Editing an antibody against a helix-turn-helix regulator

The surface this antibody Fv covers is a patchwork of helices, loops and short stretches of strand, with both greasy and charged side chains. It belongs to a helix-turn-helix transcriptional regulator from an Actinomycetes bacterium.

Target: MVQYSTTVDRAFAALADPTRRAVLERLGSGSATISELAEPFGMSLTGMKKHIRLLEEARLVTTEKVGRVRRCMLAPYAFKGISTWLQRLDRFAHVVEQTKGDR

Starting binder: VH: EVQLQQSGTVLARPGASVKMSCEASGYVSTRDYVHWLKKRPGQGLEWIGTILMLNGYASYNQRFKGKAKLTAVTSTSTAYMELSSLTNEDSAVYYCTRFTFSVFTFTESVYWGQGTTLTVSS VL: DIQMTQTTSSLSASLGDRVTISCRASQDIRNNLTWYQQKPDGTVKLLIYYASNLASGVPSRFSGSGSGTDYSLTISNLEQEDVANYFCQQGFRKPYTFGGGTKLEIK

Co-folded model of the target and the binder:
């Protein structure tokens, strides 16, 4: 419970920001440096590093240092935990709707 | 479900310019990216460049700088590519693609347009 | 540019077979390899990302392996619906580059 809850909480927090969602969609096409991710948004490297740290903590992104730069990529199995949690929320919401109709 | 609809076949003369489109239907983020690819017969796909739909920020494969210009109209979810100074080498099928993450199912998908055929001949 | 090579351009196999499709990069791409399936009607699906991660909704009979410069896509228990063109893409460094594809047919 603790491990799963912590990971899911971080994933939802990470996905609440539209820029972080755009980063994930960009990384679907290939890895990118932090500067390549920051430049389209006019964002500082420090600002993008903060976003990447949140995505990495949520296990949605991994980074690797290649030479002097850090490359970002989608993490292995990035969406599996969140997808499983969403399926449980969907089942819960369905049950609530059934009981709400009885009141 | 996301669908990418590309504009129709183009016949052009050398030296001309052509502008082709890629329109998304279904749920798409205004902050996602569209990639453009070139496919010539008997050759592999070539990556042309990428555009951020939100603000039109584009980055290019160096080989296509000056040849291709990417633009976007966010309100219609449409990306455009203009090819200039056409030569026989530009005859190809051009694809647009999106990698999409669904916030409803938390799953990833890739979507490709059906392709736009460009033929450059005198 | 990183060259991606699929030396087998077409492959013929029987239903139920296990087939392996190879993709080689001209330099280390650090597992930044994606496999796509293009069906005969032209639709393209994501199969594998980051060399071995099965994409959502893809049957478990598909698997990816490899590292460095050498990568493989394996299809176990080949089914009729697996008739398609399979191509790889490196996403390690721009420009992103693609393999030439391997067309899989059922004999």
């Amino acid at each position: 419970m603790v491990q799963y809850s912590t990971t899911v909480d971080r994933a939802f927090a990470a996905l609440a920001d539209p820029t972080r969602r755009a980063v994930l969609e960009r990384l679907g096409s290939g890895s990118a440096t932090i500067s390549e991710l920051a430049e389209p948004f006019g964002m500082s490297l420090t600002g993008m590093k903060k976003h990447i740290r949140l995505l990495e903590e949520a296990r949605l992104v991994t980074t690797e240092k290649v030479g002097r730069v850090r490359r970002c990529m989608l993490a292995p199995y990035a969406f599996k935990g969140i997808s499983t949690w969403l399926q449980r929320l969907d089942r819960f919401a369905h049950v609530v709707e059934q009981t709400k109709g009885d009141r | 479900e996301v669908q990418l609809q590309q504009s129709g076949t183009v016949l052009a003369r050398p030296g001309a310019s052509v502008k082709m489109s890629c329109e998304a239907s279904g749920y798409v983020s205004t902050r996602d990216y569209v990639h453009w690819l070139k496919k010539r017969p008997g050759q592999g796909l070539e990556w042309i460049g990428t555009i951020l739909m939100l603000n039109g920020y584009a980055s290019y494969n160096q080989r296509f700088k000056g040849k291709a210009k990417l633009t976007a109209v966010t309100s219609t979810s449409t990306a455009y590519m203009e090819l200039s100074s056409l030569t026989n080498e530009d005859s190809a099928v051009y694809y647009c693609t999106r990698f999409t993450f669904s916030v409803f199912t938390f799953t990833e998908s890739v979507y490709w347009g059906q392709g736009t055929t460009l033929t450059v001949s005198s | 540019d990183i060259q991606m090579t699929q030396t087998t351009s077409s492959l013929s196999a029987s239903l139920g077979d296990r087939v392996t499709i190879s993709c080689r990069a001209s330099q280390d791409i650090r597992n930044n390899l994606t496999w796509y399936q293009q069906k005969p009607d032209g639709t393209v699906k994501l199969l594998i990302y980051y060399a071995s991660n099965l994409a959502s909704g893809v049957p478990s009979r598909f698997s990816g392996s490899g590292s460095g410069t050498d990568y493989s896509l394996t299809i176990s228990n080949l089914e009729q619906e697996d008739v398609a063109n399979y191509f790889c893409q490196q996403g390690f460094r721009k420009p992103y580059t693609f393999g030439g594809g391997t067309k899989l047919e059922i004999k």

Every structure and binding outcome here comes from computation rather than experiment. HC and LC mark the binder's heavy and light chains, and numbering runs sequentially along each chain. Each design is built on, and compared with, the best so far: the incumbent.

1. Problem: Which way does HC F99->L move binding? Solution: Predicted binding deteriorates sharply. In the incumbent, this CDR-H3 ring lies against target E25, G28 and L74. With leucine, the binder cannot be placed reliably, suggesting that a smaller, branched side chain is a poor substitute for the flat ring.

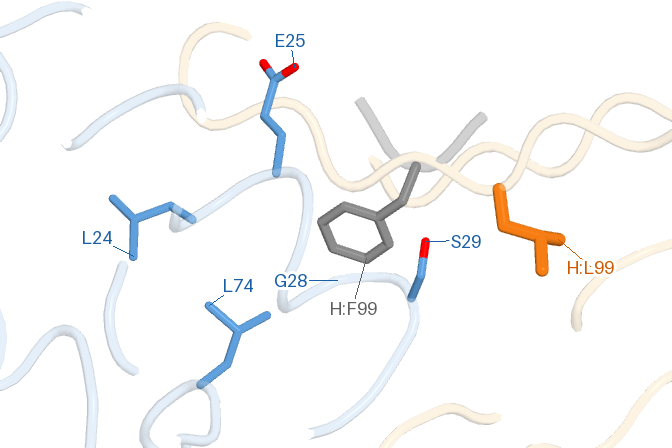
HC F99->L, old side chain gray and new orange, with target E25, G28 and L74 in blue. Throughout, dashed lines are the polar contacts of just the one model drawn; the text follows the consensus of the predictions, so the two can differ.

2. Problem: What happens to affinity with HC H35->D? Solution: Predicted affinity holds steady, and the incumbent stays. Aspartate loses this CDR-H1 histidine's packing against target S29 but still hydrogen-bonds to it, which may be enough.

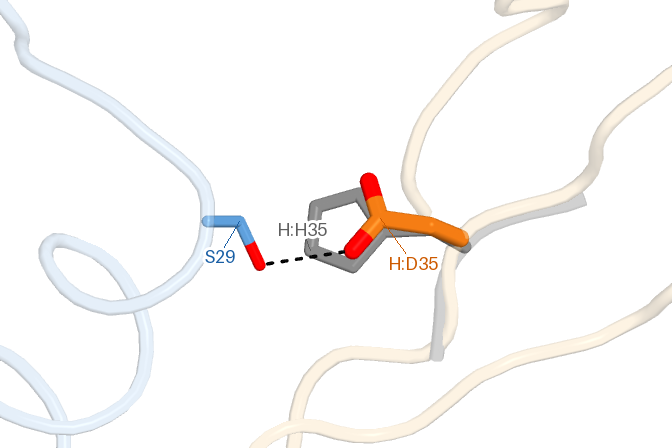
HC H35->D beside target S29.

3. Problem: How does HC F101->N alter the interaction? Solution: The modelled interaction is diminished. The CDR-H3 phenylalanine nestles among target L15, E25 and F79, its backbone hydrogen-bonding to E25. Asparagine yields no dependable pose, probably because a small polar group suits this largely greasy patch poorly.

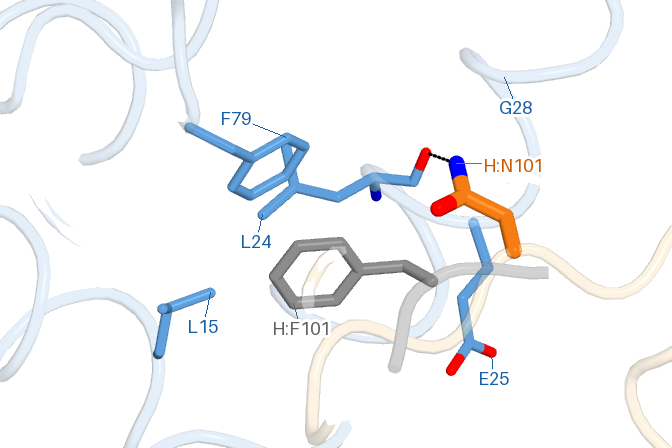
HC F101->N with target L15, E25 and F79.

4. Problem: What would you anticipate from LC R30->L? Solution: Essentially no change in predicted binding, so the edit is dropped. The CDR-L1 arginine forms a salt bridge with target E64, whereas leucine only grazes target V66. That bridge appears dispensable.

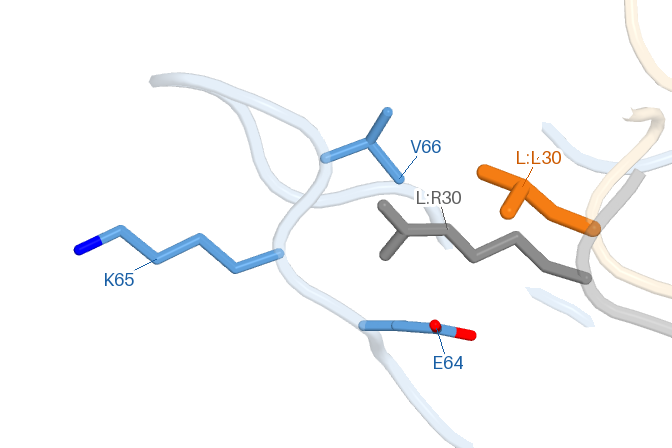
LC R30->L near target E64, K65 and V66.

5. Problem: In which direction does HC L52->N shift binding? Solution: Steeply downward, in the prediction. This CDR-H2 leucine rests against target P40 and F41, and the variant has no convincing placement. Asparagine is similar in size, so polarity is the likely trouble.

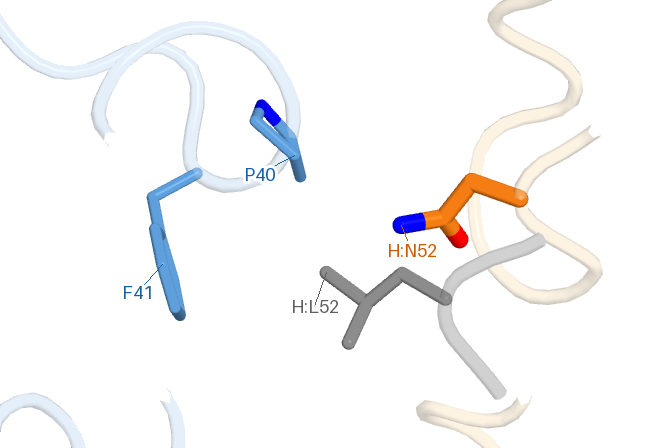
HC L52->N with target P40 and F41.

6. Problem: What does HC Y33->D do to affinity? Solution: Computed affinity falls. The CDR-H1 tyrosine lies against target R26. Aspartate might seem a natural partner for arginine, yet no reliable complex emerges. The ring's broad surface may matter more than an opposite charge.

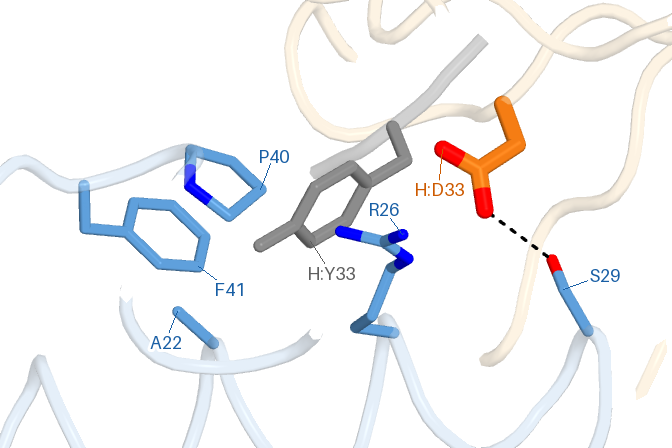
HC Y33->D amid target A22, R26 and F41.

7. Problem: How does the interaction respond to HC D32->R? Solution: The predicted interaction is greatly enhanced, and this design becomes the incumbent. The CDR-H1 aspartate holds a negative charge close to target E25, while arginine makes a salt bridge to it. Turning repulsion into attraction plausibly explains the gain.

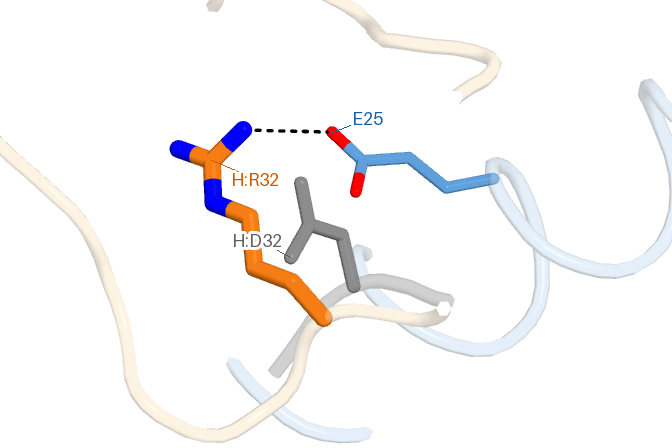
HC D32->R beside target E25.

8. Problem: What would you expect of LC N32->L? Solution: Modelled binding is essentially unchanged, and the incumbent stands. The CDR-L1 asparagine skims target S31 and M73, and leucine settles against M73. However, hydrogen bonds from LC Q89 to the target S29 backbone and from the LC G91 backbone to target S31 are lost, perhaps cancelling the benefit.

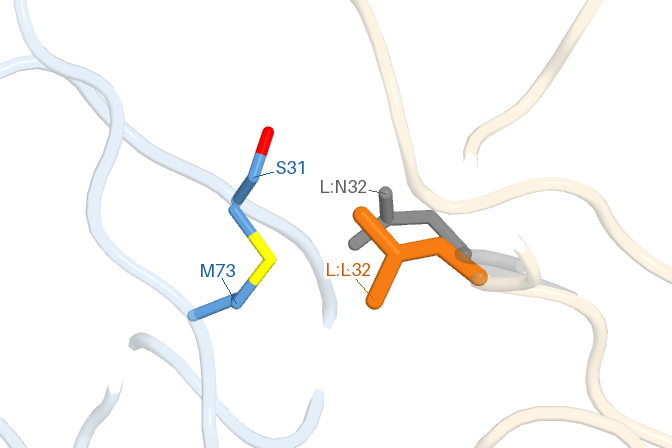
LC N32->L with target S31 and M73.

9. Problem: Which way does binding go with HC E108->M? Solution: Predicted binding improves, and the edit joins HC D32->R in the incumbent. The CDR-H3 glutamate contacts target F79, while methionine lies against target L24 and E25. A neutral, greasy side chain probably suits that hydrophobic and acidic pair. Elsewhere, LC N53 gains a hydrogen bond to the target Y77 backbone, HC H35 loses its bond to target S29, and HC F101 reaches target L24.

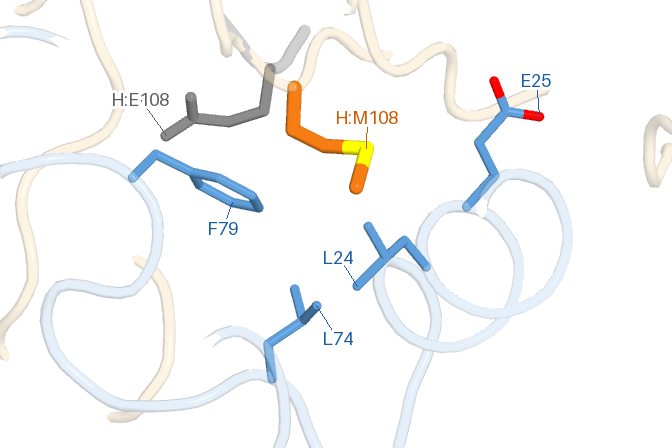
HC E108->M among target L24, E25, L74 and F79.

10. Problem: What happens to affinity with HC F101->R? Solution: Predicted affinity falls steeply. Phenylalanine touches target L15, L24, E25 and F79, but arginine keeps only F79 and loses the backbone hydrogen bond to E25. As with asparagine, a polar side chain seems unable to replace the ring.

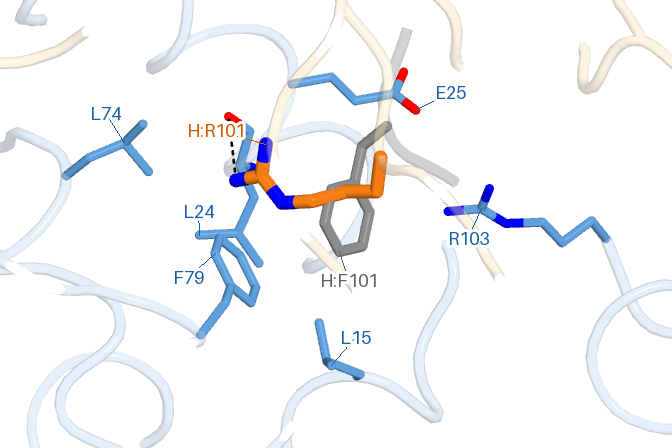
HC F101->R with target L15, L24, E25 and F79.

11. Problem: How does HC V103->T alter the interaction? Solution: The computed interaction is about the same, so valine stays. This CDR-H3 residue only brushes target R21, and threonine just skims target F12 and R21. So marginal a position probably tolerates a similarly shaped replacement.

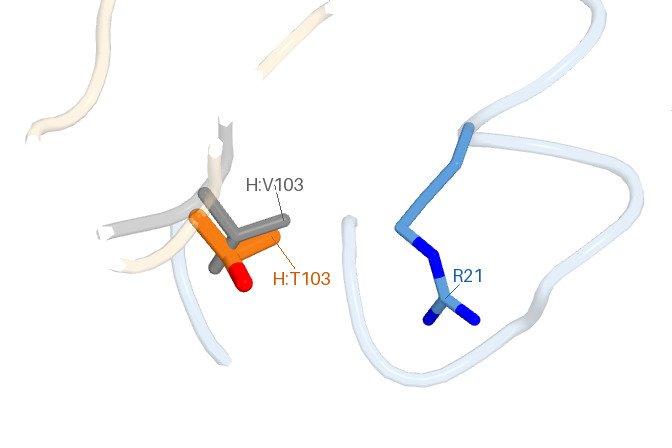
HC V103->T near target R21.

12. Problem: What would you anticipate from LC N32->L on the current incumbent? Solution: Again, essentially no predicted change, and asparagine stays. Its faint contacts with target S31 and M73 give way to closer packing against G30, S31 and M73. Losses elsewhere, including the LC N53 bond to target Y77, may offset this.

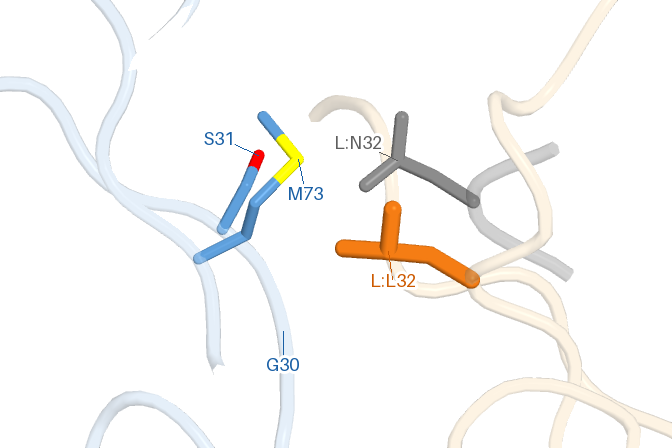
LC N32->L with target G30, S31 and M73.

13. Problem: In which direction does HC Y57->L move binding? Solution: Predicted binding deteriorates. The CDR-H2 tyrosine hydrogen-bonds to target E39 and leans on E39 and P40. Leucine, shorter and without a hydroxyl, keeps only P40. Losing E39 is a likely cause, though contacts also shift elsewhere.

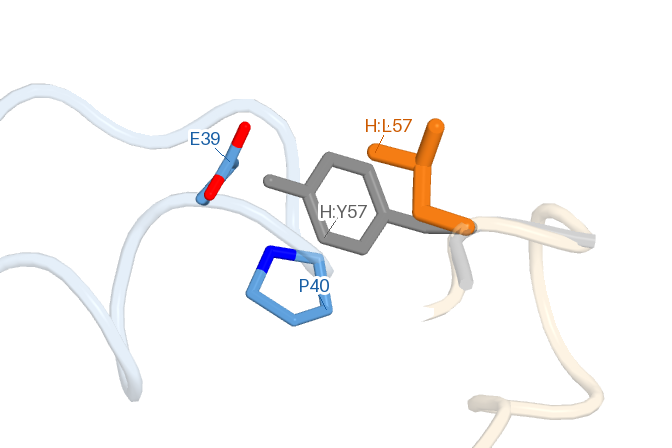
HC Y57->L beside target E39 and P40.

14. Problem: What does HC Y33->K do to affinity? Solution: Modelled affinity drops sharply. Where tyrosine rests against target R26, lysine leaves the binder without a trustworthy pose. Both charges fare badly here, pointing to the missing ring, and repulsion from target R26 may add to lysine's cost.

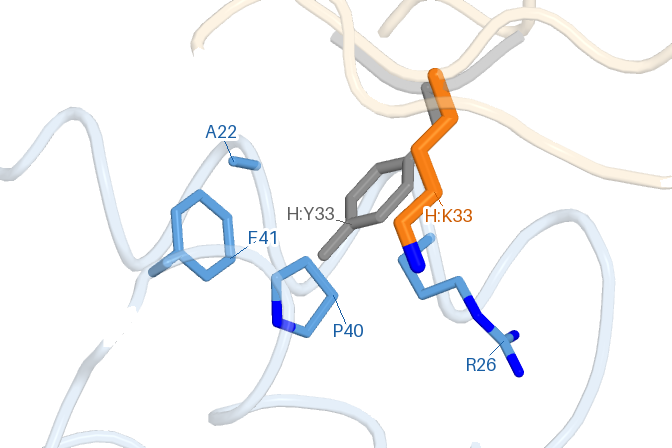
HC Y33->K amid target A22, R26, P40 and F41.

15. Problem: How does LC N53->S affect the interaction? Solution: The predicted interaction is essentially unaltered, and the incumbent remains. The CDR-L2 asparagine hydrogen-bonds to the target Y77 backbone, while the shorter serine makes no lasting contact. That bond may count for little, or new CDR-H3 contacts with target S83 may compensate.

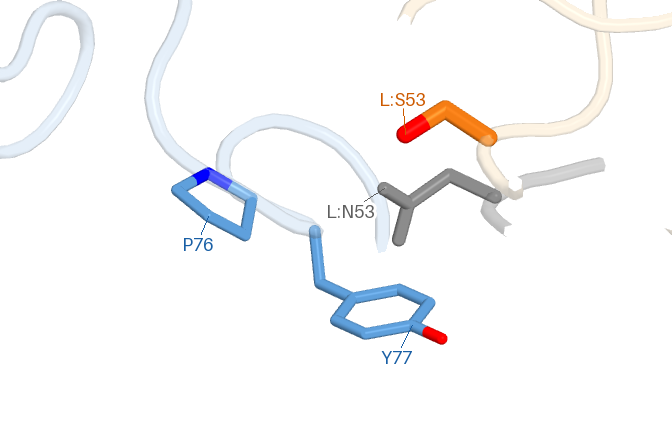
LC N53->S near target P76 and Y77.

16. Problem: What would you expect of LC N53->D? Solution: Essentially no change in computed binding, so the edit is not kept. Aspartate also bonds to the target Y77 backbone and adds packing against that residue. Together with serine, this suggests a tolerant position.

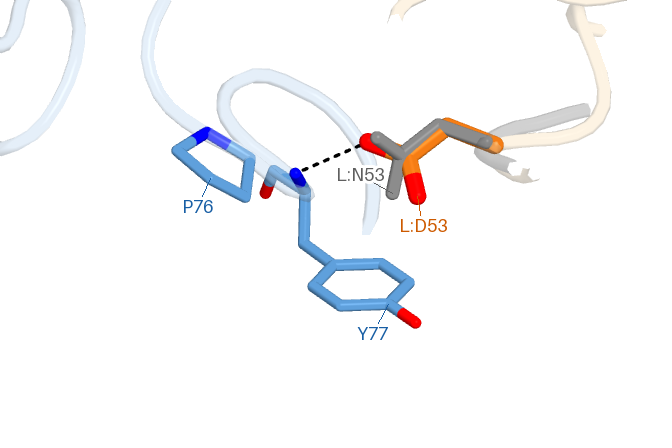
LC N53->D near target P76 and Y77.

17. Problem: Which way does HC Y57->K shift binding? Solution: Downward, in the prediction. Lysine could in principle pair with target E39, but no salt bridge appears. Like leucine, it keeps target P40 and loses tyrosine's hydrogen bond and packing with E39, which probably explains both declines.

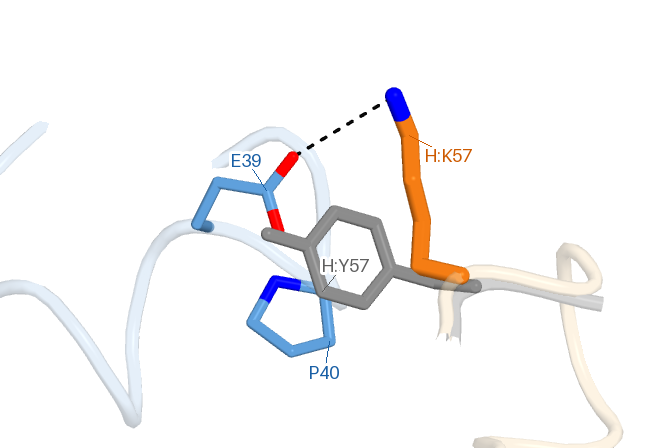
HC Y57->K beside target E39 and P40.

The best design overall is HC D32->R + HC E108->M. It is predicted to bind far better than the start, with moderate confidence in the modelled interface.

Final binder: VH: EVQLQQSGTVLARPGASVKMSCEASGYVSTRRYVHWLKKRPGQGLEWIGTILMLNGYASYNQRFKGKAKLTAVTSTSTAYMELSSLTNEDSAVYYCTRFTFSVFTFTMSVYWGQGTTLTVSS VL: DIQMTQTTSSLSASLGDRVTISCRASQDIRNNLTWYQQKPDGTVKLLIYYASNLASGVPSRFSGSGSGTDYSLTISNLEQEDVANYFCQQGFRKPYTFGGGTKLEIK

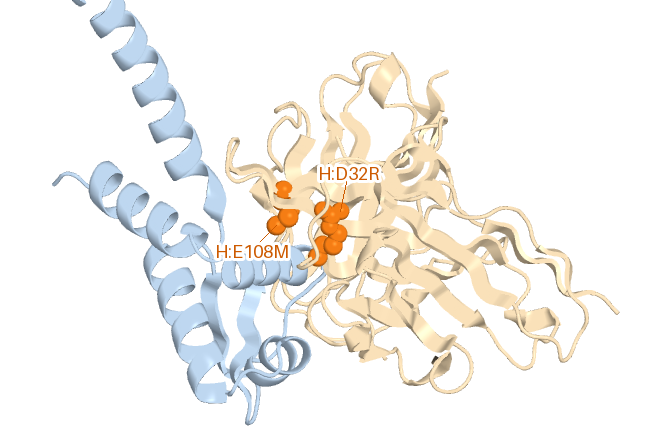
The final complex, target pale blue and binder pale orange, with the side chains of HC D32->R + HC E108->M as orange spheres.

So what does this target want? The predictions favor an aromatic and hydrophobic grip from the heavy chain: HC F99 beside target G28, HC F101 among target L15, L24 and F79, and HC L52 against target P40 and F41. They favor tyrosine at HC 33 to lie against target R26, and at HC 57 to hydrogen-bond to target E39.

Around target E25, they favor removing the binder's acids, with arginine at HC 32 and methionine at HC 108. The HC R32 salt bridge does not appear in the final model, so relief of repulsion may matter more than the pairing itself. HC 35, HC 103, LC 30, LC 32 and LC 53 accept the replacements tried without a clear gain.

What the predictions disfavor is negative charge near target E25, polar side chains on the greasy patches, and trading the key heavy-chain rings for leucine or a charged residue, even when the charge looks complementary.